Researcher: The surface this nanobody covers, on a Ruminococcus nucleotidyltransferase domain protein, spans helices, a strand and loops, mixing hydrophobic side chains with acidic ones.

The target: MVTLEEMLNDETIQDIIKYAKQYDLDKVVLFGSRAKGIARKFSDYDLLIYGDEPSMLDYYLFLTDEYLSPYSFDVVIDGHYSKELKEEVDNTGVVIYEKVR

The starting binder: QVQLQESGGGLVQPGGSLRLSCAASGSIFSRSAFGWYRQAPGKQREQVATILVEQYIEYADSVKGRFTISRDNAKNTVYLQMNSLKPEDTAVYYCNAKWRTSSGKTEESWGQGTQVTVSS

The predicted pose of the binder on its target:
């Protein structure tokens, strides 16, 4: 099982968090195989992001269109997910960033 | 800043269709979140549809399956296709844009509105 501490040593996850702060997001949840500790070498980073709409849009466009990485990102925006996805995130998702009030 | 101008409203019979357009000016169209809102006489303005990117769209329950929001980044235009119109859809329809400034603040702009009247 991969701990949160081990996830935070991942340079890509460090960048995900760095840019979440820069774009003023409220929260980022990692889900999918990397959150479950069963990821392969080049498995996607599956992210559910929270924030106001313009901030989420800017982050989405940056991470999917501009960020240079050998990995693929599946960025899901709060409020825009299937019931099945919400259940997966609720069961196995890991909050990797949350804005301090 | 984004300036917005709506068009395409009018009088239509129940069951009819209209396509609203919102022409946007300004350099940040592709980085703006857009929406359509409506206000009927004596009621509060309500959300009809919002679009961030084409795969991230939200609709009010009252219009799901009948209305479609879209954006054309090449034309700097947002559309609302309204099908199966009902008298309760009668309202002034407003286009809205929200964007993040270079300082990180969220700003907002509204169009002037276009009247849609659904009457038998």
């Amino acid at each position: 099982m991969v701990t949160l501490e081990e996830m935070l040593n991942d340079e890509t996850i460090q960048d995900i968090i760095k840019y979440a702060k820069q774009y003023d997001l409220d929260k980022v949840v990692l889900f999918g195989s990397r959150a479950k500790g069963i990821a392969r070498k080049f498995s996607d980073y599956d992210l559910l992001i929270y924030g106001d709409e313009p901030s989420m849009l800017d982050y989405y466009l940056f991470l999917t269109d501009e960020y240079l990485s050998p990995y693929s990102f599946d960025v899901v925006i709060d409020g825009h997910y299937s019931k099945e996805l919400k259940e997966e995130v609720d069961n196995t998702g890991v909050v990797i960033y949350e804005k301090v009030r | 800043q984004v300036q917005l101008q709506e068009s395409g409203g009018g009088l239509v019979q129940p069951g009819g269709s209209l396509r609203l357009s919102c022409a946007a000016s300004g350099s940040i169209f592709s980085r703006s979140a857009f929406g359509w809102y409506r206000q009927a006489p004596g009621k509060q303005r309500e959300q009809v549809a919002t679009i961030l990117v084409e795969q991230y769209i939200e609709y009010a329950d009252s219009v799901k399956g009948r209305f479609t929001i879209s954006r054309d980044n090449a034309k700097n235009t947002v559309y609302l296709q309204m099908n199966s119109l009902k008298p309760e859809d009668t309202a002034v329809y407003y286009c809205n844009a929200k964007w993040r400034t270079s300082s990180g603040k969220t700003e907002e702009s509204w169009g002037q509105g276009t009247q849609v009247t659904v009457s038998s």

Modeller: All structures and binding effects here are computed, with nothing measured. Numbering is sequential along each chain, not an antibody scheme. Each mutant is compared with the parent, the best design so far.

Researcher: Which is predicted to bind more tightly, S30F+Y56P or the parent?

Modeller: The parent. Its S30 in CDR1 only grazes target L61, but Y56 in CDR2 rests against target Y60, I77 and H80 and hydrogen-bonds to the V75 backbone. The mutant cannot be placed reliably. Losing the tyrosine is the likelier cause, though the swaps come together.

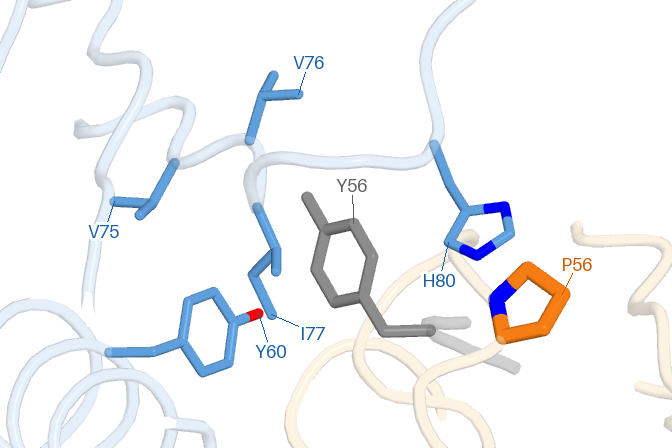
Y56P, with the old side chain gray, the new one orange, and target Y60, V75, I77 and H80 blue. Dashes in these pictures mark polar contacts in a single prediction; some don't hold up in repeat predictions, and the text doesn't count them.

Researcher: Does Y56Q favor or disfavor binding?

Modeller: It disfavors predicted binding. Glutamine can still hydrogen-bond but lacks tyrosine's broad, flat face. Its contacts are uncertain, so I can only infer that the ring matters.

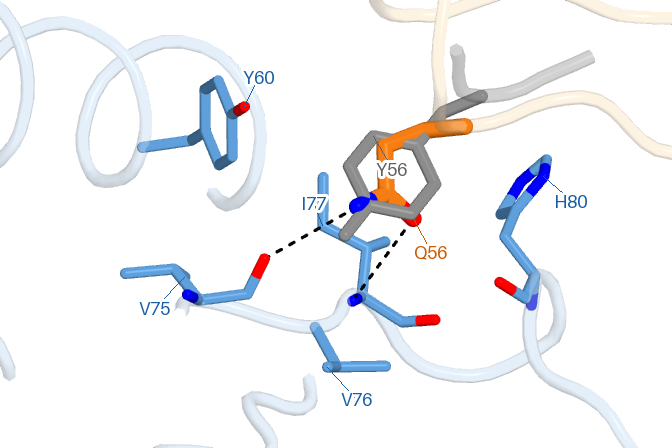
Y56Q beside target Y60, V75, I77 and H80.

Researcher: Is it true that R31K+T50I binds more poorly?

Modeller: Yes, in the predictions. Binder R31 in CDR1 forms a salt bridge with target D58, while T50 in CDR2 brushes target E53. Lysine may bridge less well, or isoleucine may suit an acidic neighbor poorly. No dependable structure settles it.

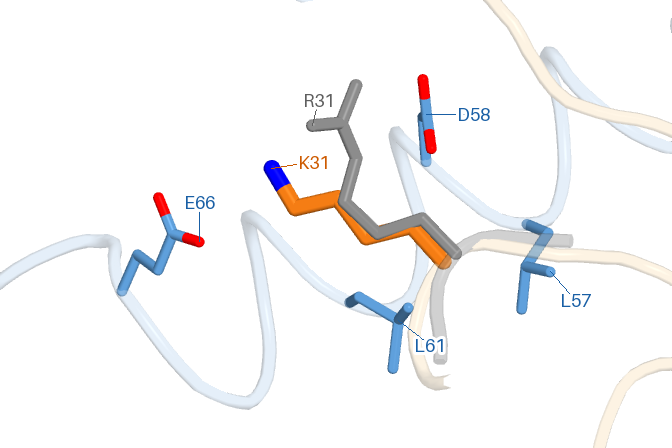
R31K near target L57, D58, L61 and E66.

Researcher: Could L52V cost the binder some grip?

Modeller: Yes, the modelled grip loosens. Binder L52 in CDR2 nestles against target E53, L57 and I77. Valine's placement is unclear, but it is probably too short to fill that space.

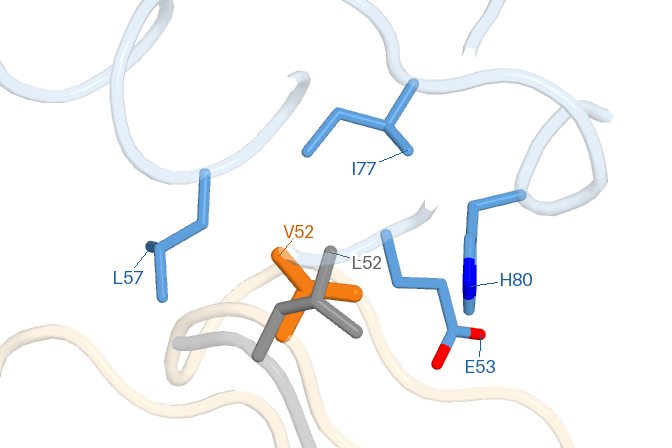
L52V among target E53, L57, I77 and H80.

Researcher: Should A33G+R100Y+T106K go into affinity maturation?

Modeller: No, it is predicted to undermine binding. In CDR3, R100 hydrogen-bonds to the target's Q22 backbone and lies along Y23, P54, S55 and D58, while T106 hydrogen-bonds to target D52 and touches P54. A33 in CDR1 skims target E53 and L57. With no convincing arrangement for the mutant, no single swap takes the blame.

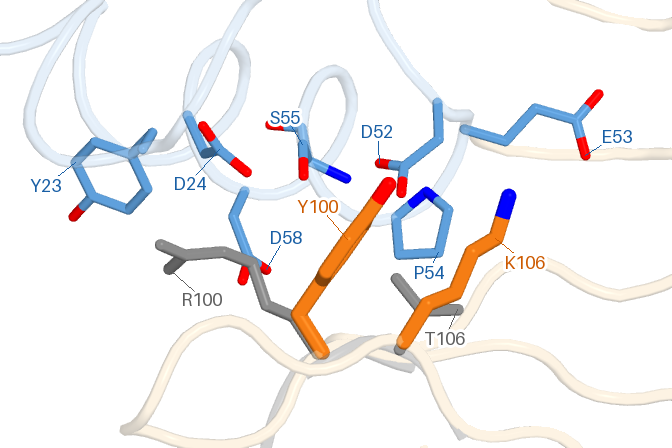
R100Y+T106K laid onto the parent's pose, near target Y23, D52, P54 and D58.

Researcher: Does L52Q make the binder less effective?

Modeller: Yes, computed binding weakens. Glutamine offers length but brings a polar amide toward target L57 and I77. Its contacts are unresolved, though the loss suggests this spot prefers hydrocarbon.

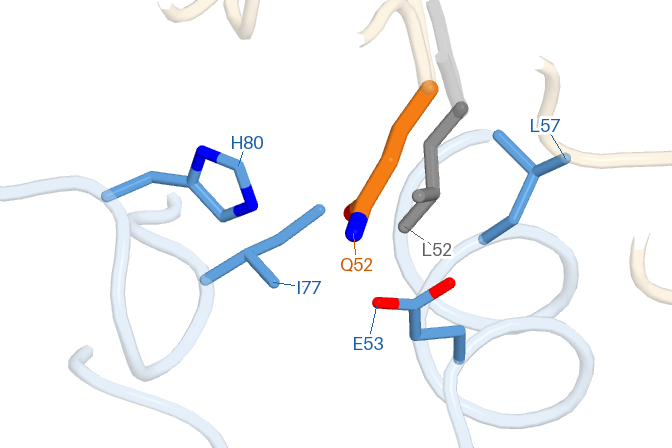
L52Q among target E53, L57, I77 and H80.

Researcher: Between E58T and the parent, which binds more tightly?

Modeller: E58T, by prediction, so it becomes the parent. Binder E58 in CDR2 sits close to target E53, negative against negative. Threonine presumably relieves that repulsion, and it hydrogen-bonds to target H80. Binder R31 also gains a salt bridge with target E66.

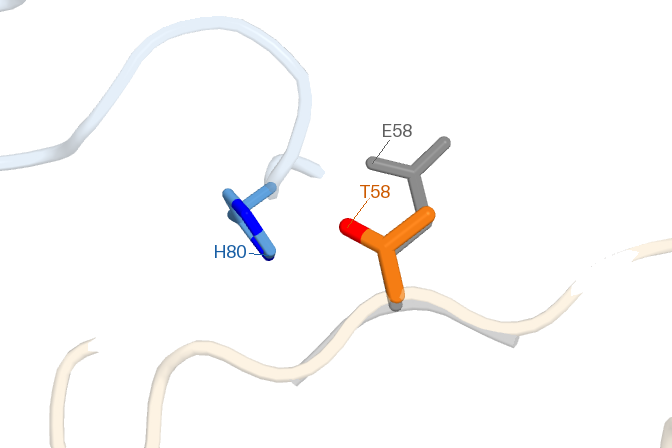
E58T beside target H80.

Researcher: Does T50A+L52S+I57G help or hinder binding?

Modeller: It greatly hinders predicted binding, leaving no trustworthy complex. All these CDR2 side chains shrink. Serine gives up leucine's hydrophobic bulk, glycine may loosen the backbone that hydrogen-bonds to target H80, and alanine replaces a marginal contact with target E53. Their shares cannot be separated.

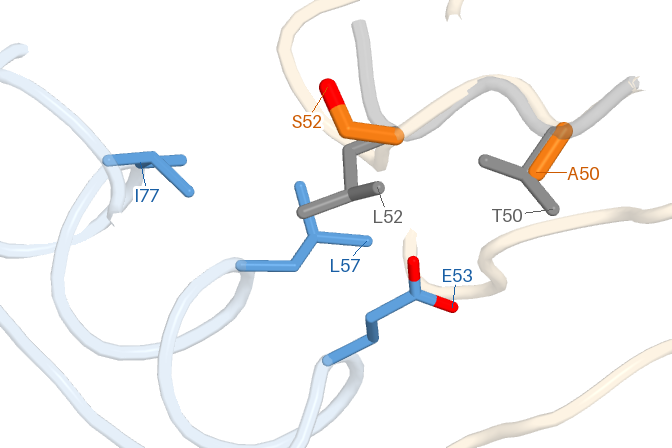
T50A+L52S laid onto the parent's pose, near target E53, L57 and I77.

Researcher: Would you say S32Y+L52S+Y56D binds more poorly?

Modeller: Yes, far more poorly, as modelled. S32 in CDR1 hardly meets target L57, but binder L52 and Y56 together cover the patch around target L57, Y60, V76 and I77. No clear binding mode emerges; serine and aspartate are probably too small and polar there.

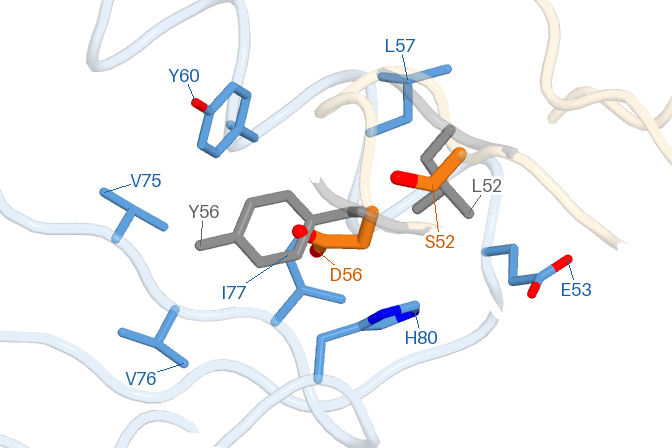
L52S+Y56D overlaid on the parent's pose, near target L57, Y60, V76 and I77.

Researcher: Could A33K loosen the grip?

Modeller: Yes, the predicted grip loosens sharply. Alanine just reaches target E53 and L57. Lysine might seem a partner for that acid, but its long, charged chain may not fit. The geometry is too uncertain to confirm that.

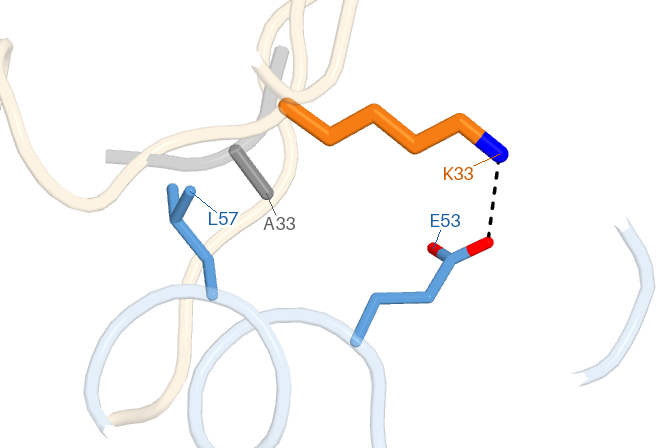
A33K facing target E53 and L57.

Researcher: Is R100H worth carrying forward?

Modeller: No, it is expected to weaken binding. Arginine stretches along target Y23, P54, S55 and D58. Histidine cannot be positioned with confidence, but being shorter and mostly neutral, it likely matches this acid-edged surface less well.

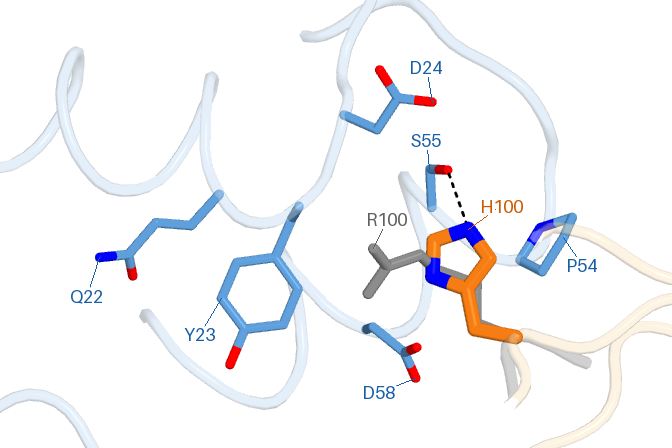
R100H near target Y23, P54, S55 and D58.

Researcher: Does S30E+L52I+Y56Q render the binder less effective?

Modeller: Yes, much less in the predictions, with no settled pose. Y56Q already loses alone. In addition, isoleucine reshapes the side chain facing target L57 and I77, and glutamate puts negative charge near target L61 on an already acidic surface. Either could deepen the loss.

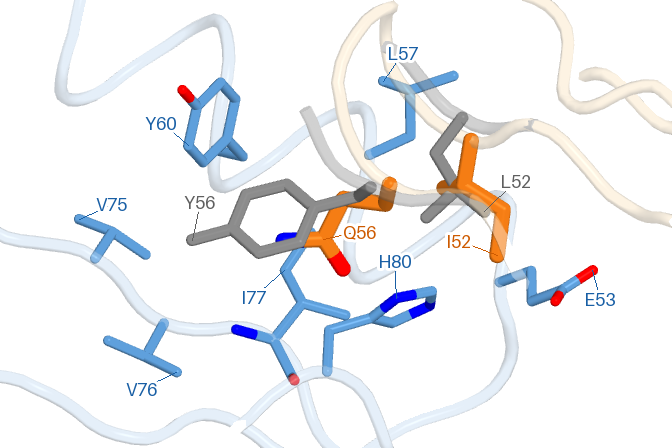
L52I+Y56Q overlaid on the parent's pose, near target E53, L57, Y60 and I77.

Researcher: Compare A33V with the parent: which holds tighter?

Modeller: A33V is predicted to, and it is kept. Where alanine only skims the target, valine packs against its E53, P54 and L57. Given the lysine result, I infer a small cavity suited to a compact hydrophobic group. The gain comes despite binder I57 losing its backbone hydrogen bond to target H80, and binder K98 and T106 their packing against target P54.

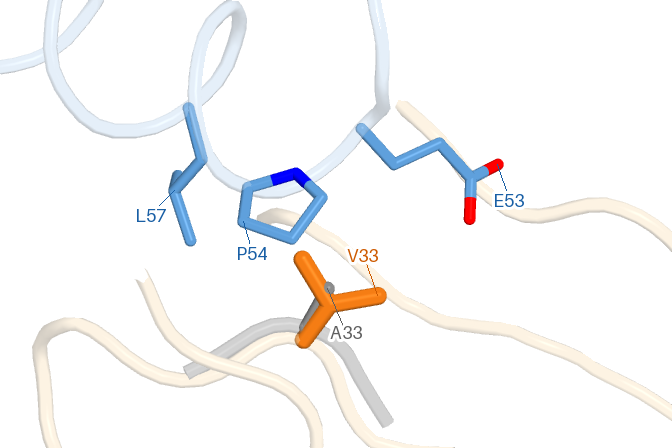
A33V facing target E53, P54 and L57.

Researcher: Is Q55R+Y56F favorable or unfavorable?

Modeller: Favorable for computed binding, so both swaps stay. Q55 in CDR2 hydrogen-bonds to target Y60; arginine instead forms a salt bridge with target D74 and a hydrogen bond to the V75 backbone. Binder F56 gives up tyrosine's bond to that backbone but lies against target Y60, V76, I77 and H80. The hydroxyl seems dispensable, at least alongside R55.

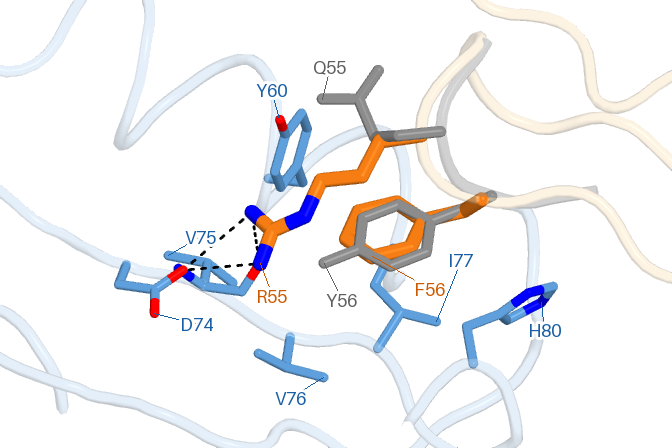
Q55R+Y56F beside target Y60, D74, V75, I77 and H80.

Researcher: Is S30R+S32L+V53T a poorer binder than the parent?

Modeller: No, it is predicted to bind more strongly and becomes the parent. Binder R30 replaces a glancing contact with target L61 with a salt bridge to D65. Binder L32 still only brushes target L57, and T53 in CDR2 leans on target Y60 as valine does. Binder I57 regains its bond to target H80. The bridge is a plausible contributor, but is not isolated.

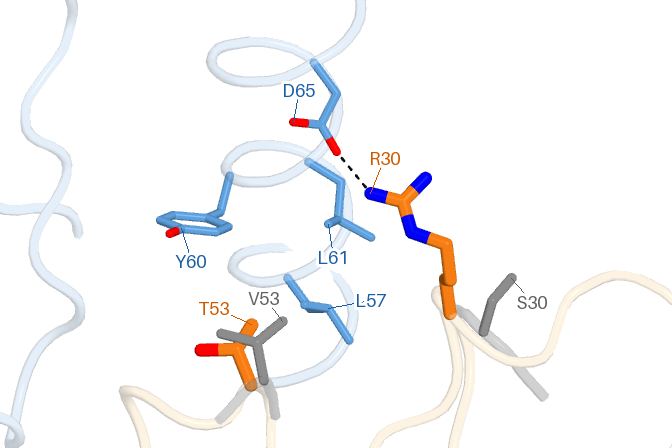
S30R+V53T near target L57, Y60, L61 and D65.

Researcher: Could R30S+R55K cost any grip?

Modeller: Yes, the modelled grip slackens, so the parent stays. The salt bridges to target D65 and D74 vanish: serine merely grazes target L57 and L61, and lysine target Y60. That suggests at least one bridge matters, and positive charge alone does not preserve the D74 pairing.

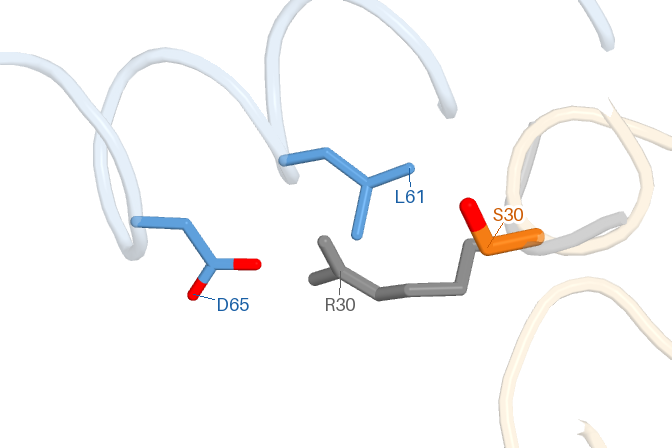
R30S near target L61 and D65.

Researcher: Which design is best overall?

Modeller: The one carrying S30R+S32L+A33V+V53T+Q55R+Y56F+E58T. It is predicted to bind far better than the start, with a confidently modelled interface.

Its sequence: QVQLQESGGGLVQPGGSLRLSCAASGSIFRRLVFGWYRQAPGKQREQVATILTERFITYADSVKGRFTISRDNAKNTVYLQMNSLKPEDTAVYYCNAKWRTSSGKTEESWGQGTQVTVSS

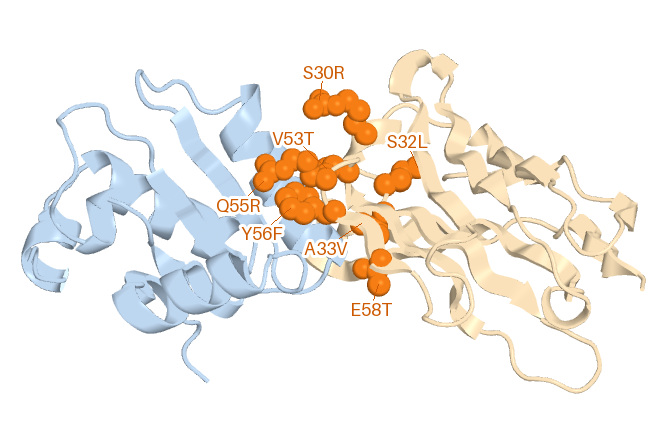
The final complex, target pale blue and binder pale orange, with side chains that differ from the start as orange spheres.

Researcher: What does this target want from a binder?

Modeller: The predictions favor a closely fitted hydrophobic center: compact valine at 33, leucine at 52 and an aromatic ring at 56, covering target P54, L57, Y60 and I77. Around it, they favor arginines at 30, 31 and 55, paired with target D65, D58 and D74 respectively. CDR3 keeps R100 along target Y23 and P54, and T106 bonded to target D52. They argue against an acid at binder position 58, lysine at 33, a shorter or polar residue at 52, histidine at 100, and losing the aromatic ring at 56.